# A nanobody at the strand edge of a response regulatory domain

An exposed β-strand flanked by helices poses a mixed chemical problem: a binder meets backbone hydrogen-bonding groups, hydrophobic side chains and charges of both signs within a small area. Here the site belonged to a response regulatory domain-containing protein from Alphaproteobacteria, and the binder was a nanobody. None of these designs was made or assayed; structures and outcomes alike were computed.

Target sequence: MSLPVPACPPDTELPDAIVRKTVLVIDDDITHRAVICRVADRAGFAAIGAETVEDAELLLGSHQFDCVTLDISLGARSGYDVLKALAKLGFDKPVLIVSGLDVAACRDAAEAARRLALDAVDPLQKPIDPAALRVRLDAARRRPGHIAV

Starting nanobody: QVQLQESGGGLVQAGGSLRLSCAASGRSLSDYNMGWFRKAPGKEREFVAAIFWNIGFTYYADSVKGRFAFSRDNAKNTVYLQMNSLKPEDTAVYYCVAISIFTFSLNAASPGSYWGQGTQVTVSS

Folding the sequences together gives this model.
């Protein structure tokens, strides 16, 4: 779904000589979300963060992101709801699980994403190592779209 | 810190148009994503429109799609909300919001958001 509105012309003074790939950062912790967004911005993504599943779902329905990072433990709703929403949309770009849960839980979430035919890359455990996150994001930026089979 | 001042509200008959302005000072609007929210008597604050400069996208609430248009004039450090085909249900105080470039929220402005004082729009039958 796109929301172009023809009533007023957009401002053409924006510097957009290079169109950056986009990443949606889903994390209910403002500090962690800010860190991930900054690393993604430095990795060449245009980043935007969503605190809640509801905000994430709306953004996913409104914009085609090139990558998603997801904290699987999101407040009152599980990050598994986000994985289901991504699958319903046919999202075919990299999904990076980033969580403070133990290694087994992070692995289980990545496996659940893969069973939904999502392109789940190797997860990261919090506290986030910025270098490890950068490596994942650089790899995601280079990927073409992935069609699940 | 950015300061925002809305203007352009007023009384208009149903089917009419208004253009709201939100002038910024203290910081460039290019440092923020921008939004419009509205508050009607007896209702919760409602998202109207947002522009996400960092991802190059404008989003509208379903209730205003095709009727409202968001735009910017960089030379004046000002954003606008053009409101066409106004309905009595559009009656509200309209607020301009500057949102951190990395932050999105449609249900409430996130922490660190900057709000204008609001401008009243009244649409009569």

Numbering runs sequentially along each chain and follows no antibody scheme. Initially, the binder's CDR3 residues F102 and F104 formed backbone hydrogen bonds with target strand residue G49, their rings reaching the flanking helices. In CDR2, N54 bonded to the backbone of target A47, while F52, I55, F57 and Y59 covered the surface around target I48, L58 and S62. Mutations were carried forward only where stated.

## 1. G56D and T103E

The binder bearing G56D and T103E was predicted to engage the target more tightly than the starting design. T103 had only grazed target I48 and G49, whereas the longer, acidic E103 formed a salt bridge with target R33 in a shifted pose. Position 56 made no steady contact before or after, so the bridge seemed the likelier cause. Both mutations were kept.

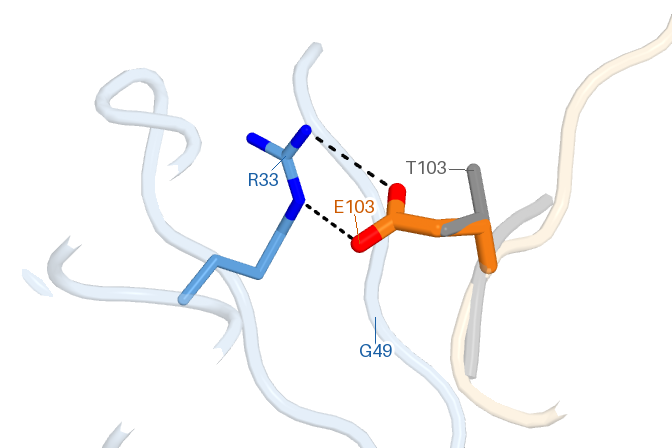
T103E beside target R33 and G49, with the old side chain gray, the new one orange and target residues blue. Each close-up shows one of several predicted models, with close polar atoms joined by dashes; the text counts only contacts that most of the models share.

## 2. Y59T and E103R

With Y59T and E103R, the predicted binding outlook was strongly negative. The mutant could not be placed reliably. Arginine presumably faced repulsion from target R33, glutamate's former partner, while threonine lacked the ring that had covered target L58.

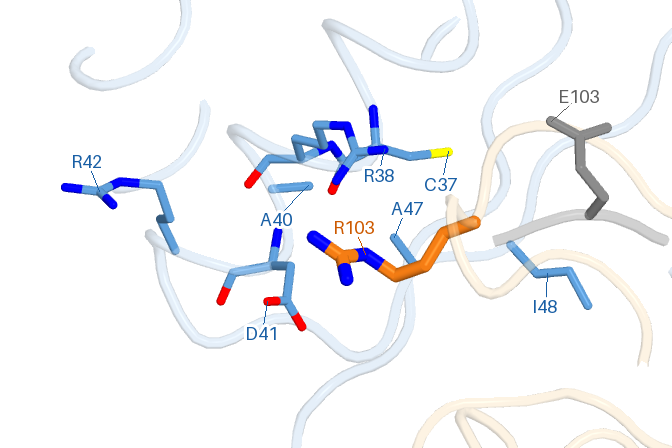
E103R, overlaid on the earlier pose, with target R38, D41 and R42.

## 3. F57W, F102Q and F104Q

The F57W, F102Q and F104Q mutant was predicted to bind far worse than the best design so far. No dependable pose emerged. F102 had lain against target C37 and R38, and F104 against target I48, L58 and L59; polar, flexible glutamines probably replaced those rings poorly. Enlarging binder F57 may also have contributed.

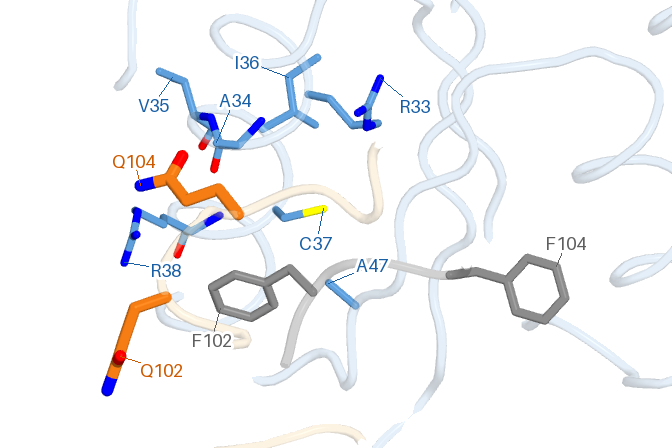
F102Q and F104Q, overlaid on the earlier pose, with target R33, C37, R38 and A47.

## 4. E103S and F104V

Together, E103S and F104V decreased the binder's predicted affinity. Serine reduced the salt bridge with target R33 to a hydrogen bond. Valine kept the backbone bond to target G49 and still touched I48 and L59, but no longer reached target D55 or L58 in the shifted pose. Either loss could have explained the decline.

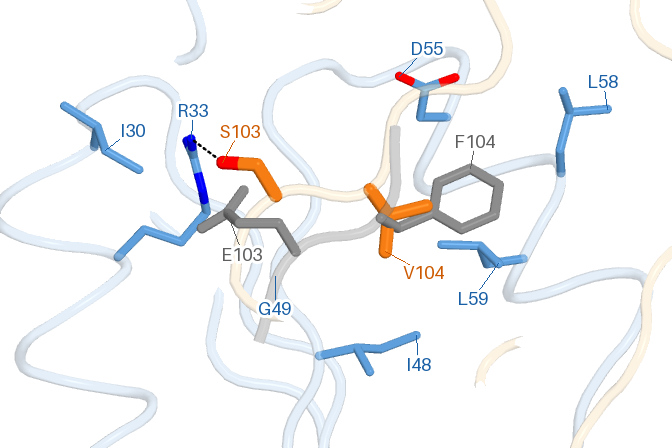
E103S and F104V among target R33, I48, G49, D55, L58 and L59.

## 5. F52M, N54F and F57E

Carrying F52M, N54F and F57E, the binder was expected to bind far worse than the best design so far. Its placement was uncertain. Phenylalanine could not reproduce asparagine's side-chain hydrogen bonding at target A47, and glutamate put a charge where a ring had met target L59 and S62. Methionine's effect beside target I48 could not be separated from these changes.

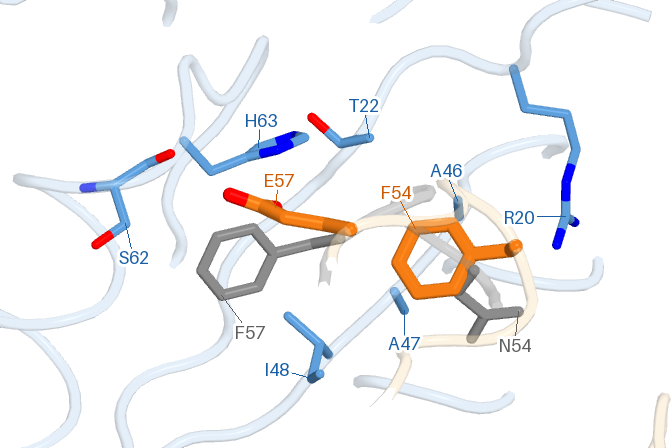
N54F and F57E, overlaid on the earlier pose, with target A46, A47, S62 and H63.

## 6. N33Y, F57I and Y59D

The binder bearing N33Y, F57I and Y59D was predicted to engage far less tightly than the best design so far. Without a trustworthy pose, the cause remained conjectural. The mutant lost the CDR2 rings covering target L58, L59 and S62, and added bulk where CDR1 had only brushed target I48.

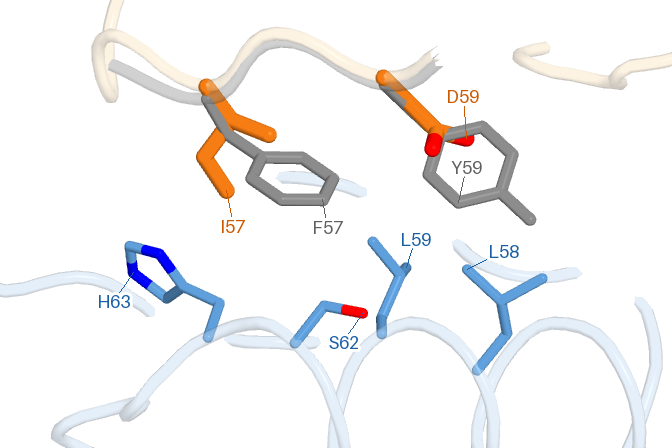
F57I and Y59D, overlaid on the earlier pose, with target L58, L59, S62 and H63.

## 7. F52L, F102Y and L106T

With F52L, F102Y and L106T, the predicted binding outlook was strongly positive. L106 had scarcely reached target L58, but T106 settled against target D55, hydrogen-bonding through both backbone and side chain. L52 still met target I48, and Y102 retained target C37, D41 and the backbone bond to G49. The pose shifted, drawing binder F104 off target I48 and L58.

Trading an underused hydrophobic group for a hydroxyl beside a carboxylate offered a plausible explanation, although no mutant isolated it. All three mutations were kept.

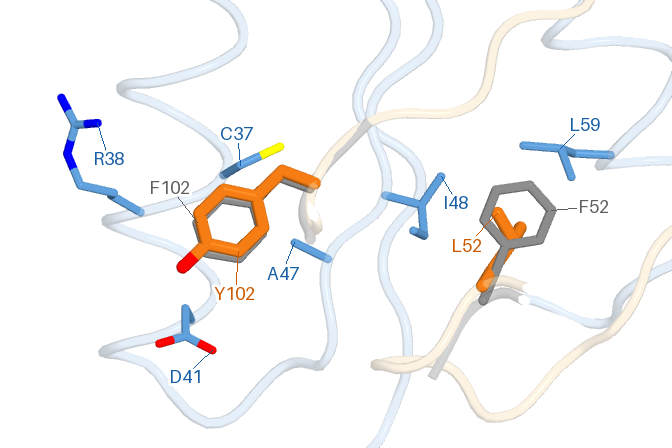
F102Y and F52L with target C37, R38, D41, I48 and L59.

## 8. F104L and S105K

The F104L and S105K mutant was predicted to bind far worse than the best design so far. It found no convincing pose. Leucine may have fitted target D55 and L59 less well than the flat ring had. Lysine, replacing a serine that skimmed target D55, evidently offered no rescue despite its complementary charge.

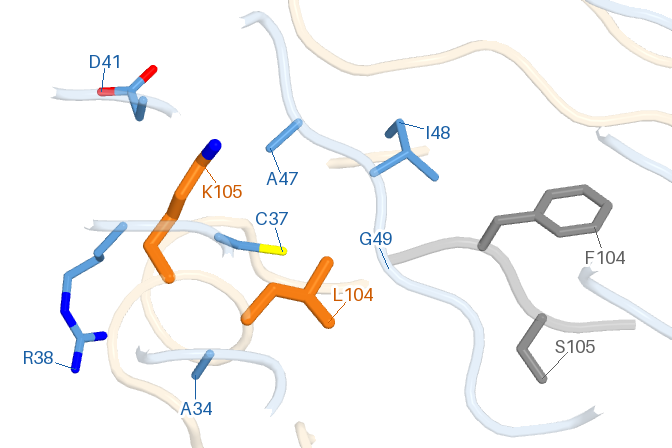
F104L and S105K, overlaid on the earlier pose, with target C37, D41, I48 and G49.

## 9. N54D and Y102R

Together, N54D and Y102R sharply decreased the binder's predicted affinity. The binding geometry was unresolved. Aspartate lacked the amide donor that probably served the backbone of target A47. Arginine replaced the ring lying on target C37 and D41, and any attraction to D41 may have been offset by neighboring R38.

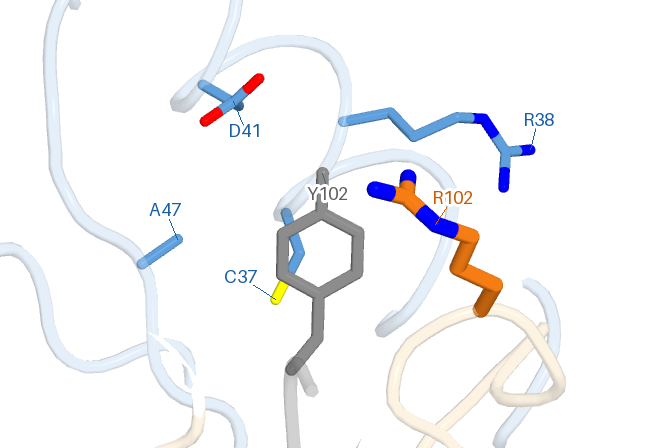
Y102R, overlaid on the earlier pose, with target C37, R38, D41 and A47.

## 10. N54F, F57L and I101F

Carrying N54F, F57L and I101F, the binder was expected to bind far worse than the best design so far. Its pose was unreliable. Possible causes included losing the hydrogen bond to target A47, reduced coverage of target S62 and H63, and crowding where binder I101 had lightly touched the strand.

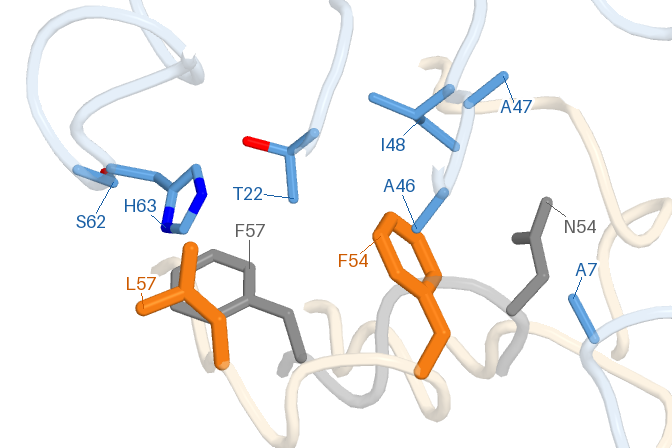
N54F and F57L with target A46, A47, S62 and H63.

## 11. F57S, Y59F and S105A

The binder bearing F57S, Y59F and S105A was predicted to engage less tightly than the best design so far. S57 hydrogen-bonded to target H63 but gave up the ring's packing on S62 and H63. F59 kept target S62 and exchanged target L58 for L59, while binder position 105 remained peripheral. The new hydrogen bond apparently did not repay the lost packing.

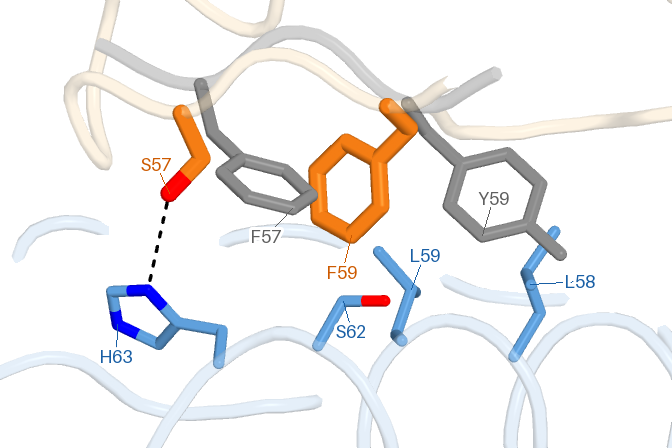
F57S and Y59F beside target L58, L59, S62 and H63.

## 12. Y59L and Y102A

With Y59L and Y102A, the predicted binding outlook was strongly negative. In a shifted pose, alanine preserved the backbone bond to target G49 and contact with C37, but fell short of D41. The new leucine retained target L58 and lost S62. Backbone pairing thus seemed insufficient without broad side-chain coverage of the helices.

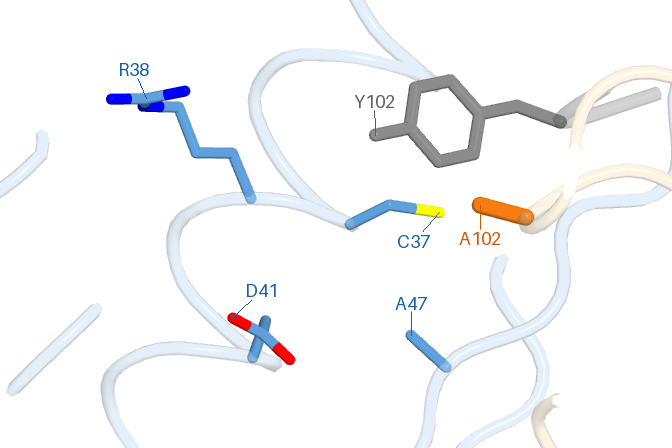
Y102A beside target C37, R38, D41 and A47.

## 13. F57W and Y102L

The F57W and Y102L mutant was predicted to bind far worse than the best design so far. Leucine touched target C37 and A47 and kept the G49 bond but, like alanine, missed D41. Tryptophan left target S62 and spread over T22, H63 and F65, while binder I55 lost target I48. Either the missing ring at 102 or the disturbed CDR2 packing could have been responsible.

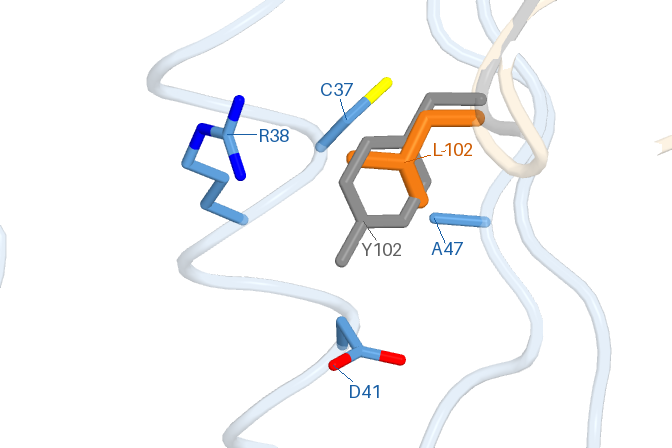
Y102L beside target C37, R38, D41 and A47.

## 14. I101S, F104D and T106R

Together, I101S, F104D and T106R greatly decreased the binder's predicted affinity. No credible complex emerged. Aspartate introduced a negative charge where phenylalanine had met acidic target D55 and hydrophobic L59, probably suiting neither. Arginine removed the hydroxyl that had bonded to target D55, whereas binder I101 had little contact to lose.

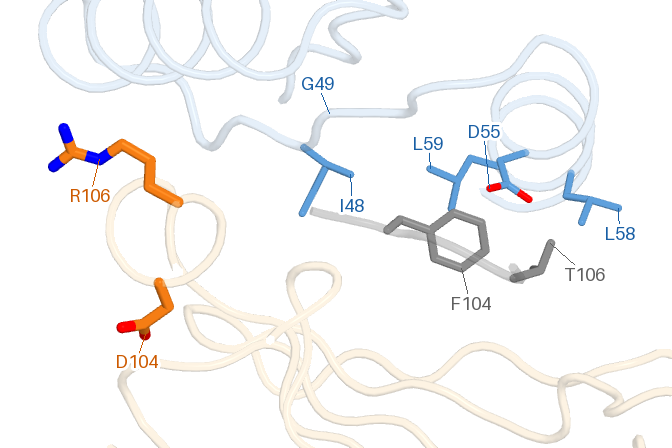
F104D and T106R, overlaid on the earlier pose, with target I48, G49, D55, L58 and L59.

## 15. L29I, M34I and P111A

Carrying L29I, M34I and P111A, the binder was expected to bind better than the best design so far. Neither the CDR1 positions, 29 and 34, nor CDR3 position 111 touched the target steadily before or after. Binder F104 regained target I48, perhaps through a loop adjustment, but direct contacts at the mutated positions did not explain the gain. All three mutations were kept.

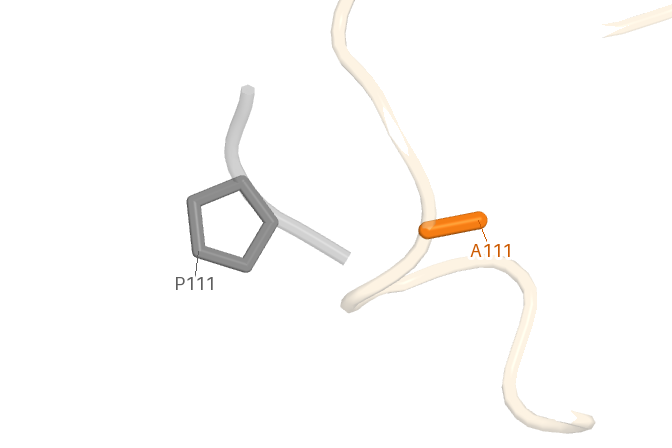
P111A, with the old binder overlaid on the new pose and no target residue near enough to draw.

## 16. N54R, F57L and Y59R

The binder bearing N54R, F57L and Y59R was predicted to engage far less tightly than the best design so far. R54 gained a salt bridge with target D41, but lost the bond to the A47 backbone and approached the like charge of target R20. Binder L57 lost target H63, and R59 lost target S62. These costs apparently outweighed the new ion pair.

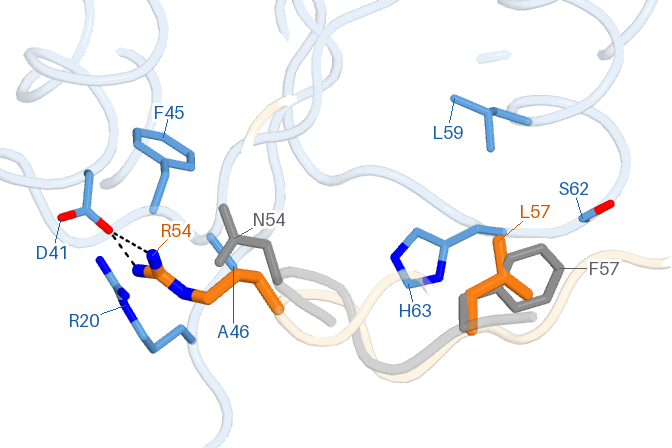
N54R and F57L with target R20, D41, S62 and H63.

## What the site favored

The best design overall was mutant 15, which combined L29I, M34I, F52L, G56D, F102Y, T103E, L106T and P111A. It was predicted to bind far better than the starting nanobody, through a confidently modelled interface.

Final sequence: QVQLQESGGGLVQAGGSLRLSCAASGRSISDYNIGWFRKAPGKEREFVAAILWNIDFTYYADSVKGRFAFSRDNAKNTVYLQMNSLKPEDTAVYYCVAISIYEFSTNAASAGSYWGQGTQVTVSS

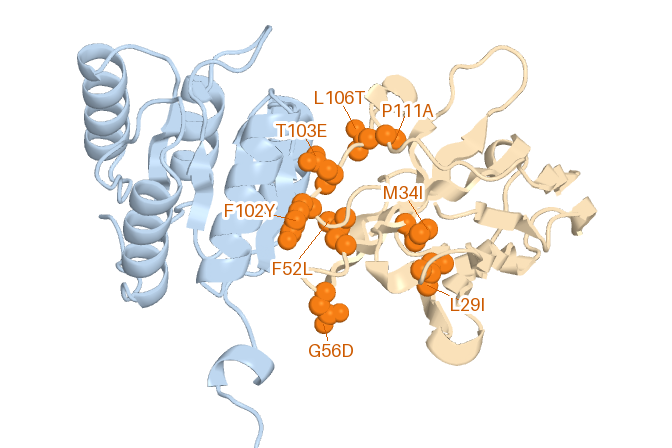
The final complex, with the target pale blue, the binder pale orange and side chains differing from the start as orange spheres.

The predictions favored a CDR3 that paired its backbone with target G49 and presented aromatic rings to both helices: Y102 toward target C37, R38 and D41, and F104 toward target I48, D55 and L59. Around this core they favored matched polar groups, with acidic E103 facing target R33 and the small hydroxyl-bearing T106 facing target D55.

In CDR2, they favored the neutral amide of N54 at the target A47 backbone, hydrophobic L52 and I55 over target I48, and the rings of F57 and Y59 along target L58, S62 and H63. They argued against replacing the interface rings with small, aliphatic or charged side chains, placing bulk or charge at binder position 54, or reversing the charge at 103. Because every mutant combined several mutations, these preferences for individual positions remained inferences.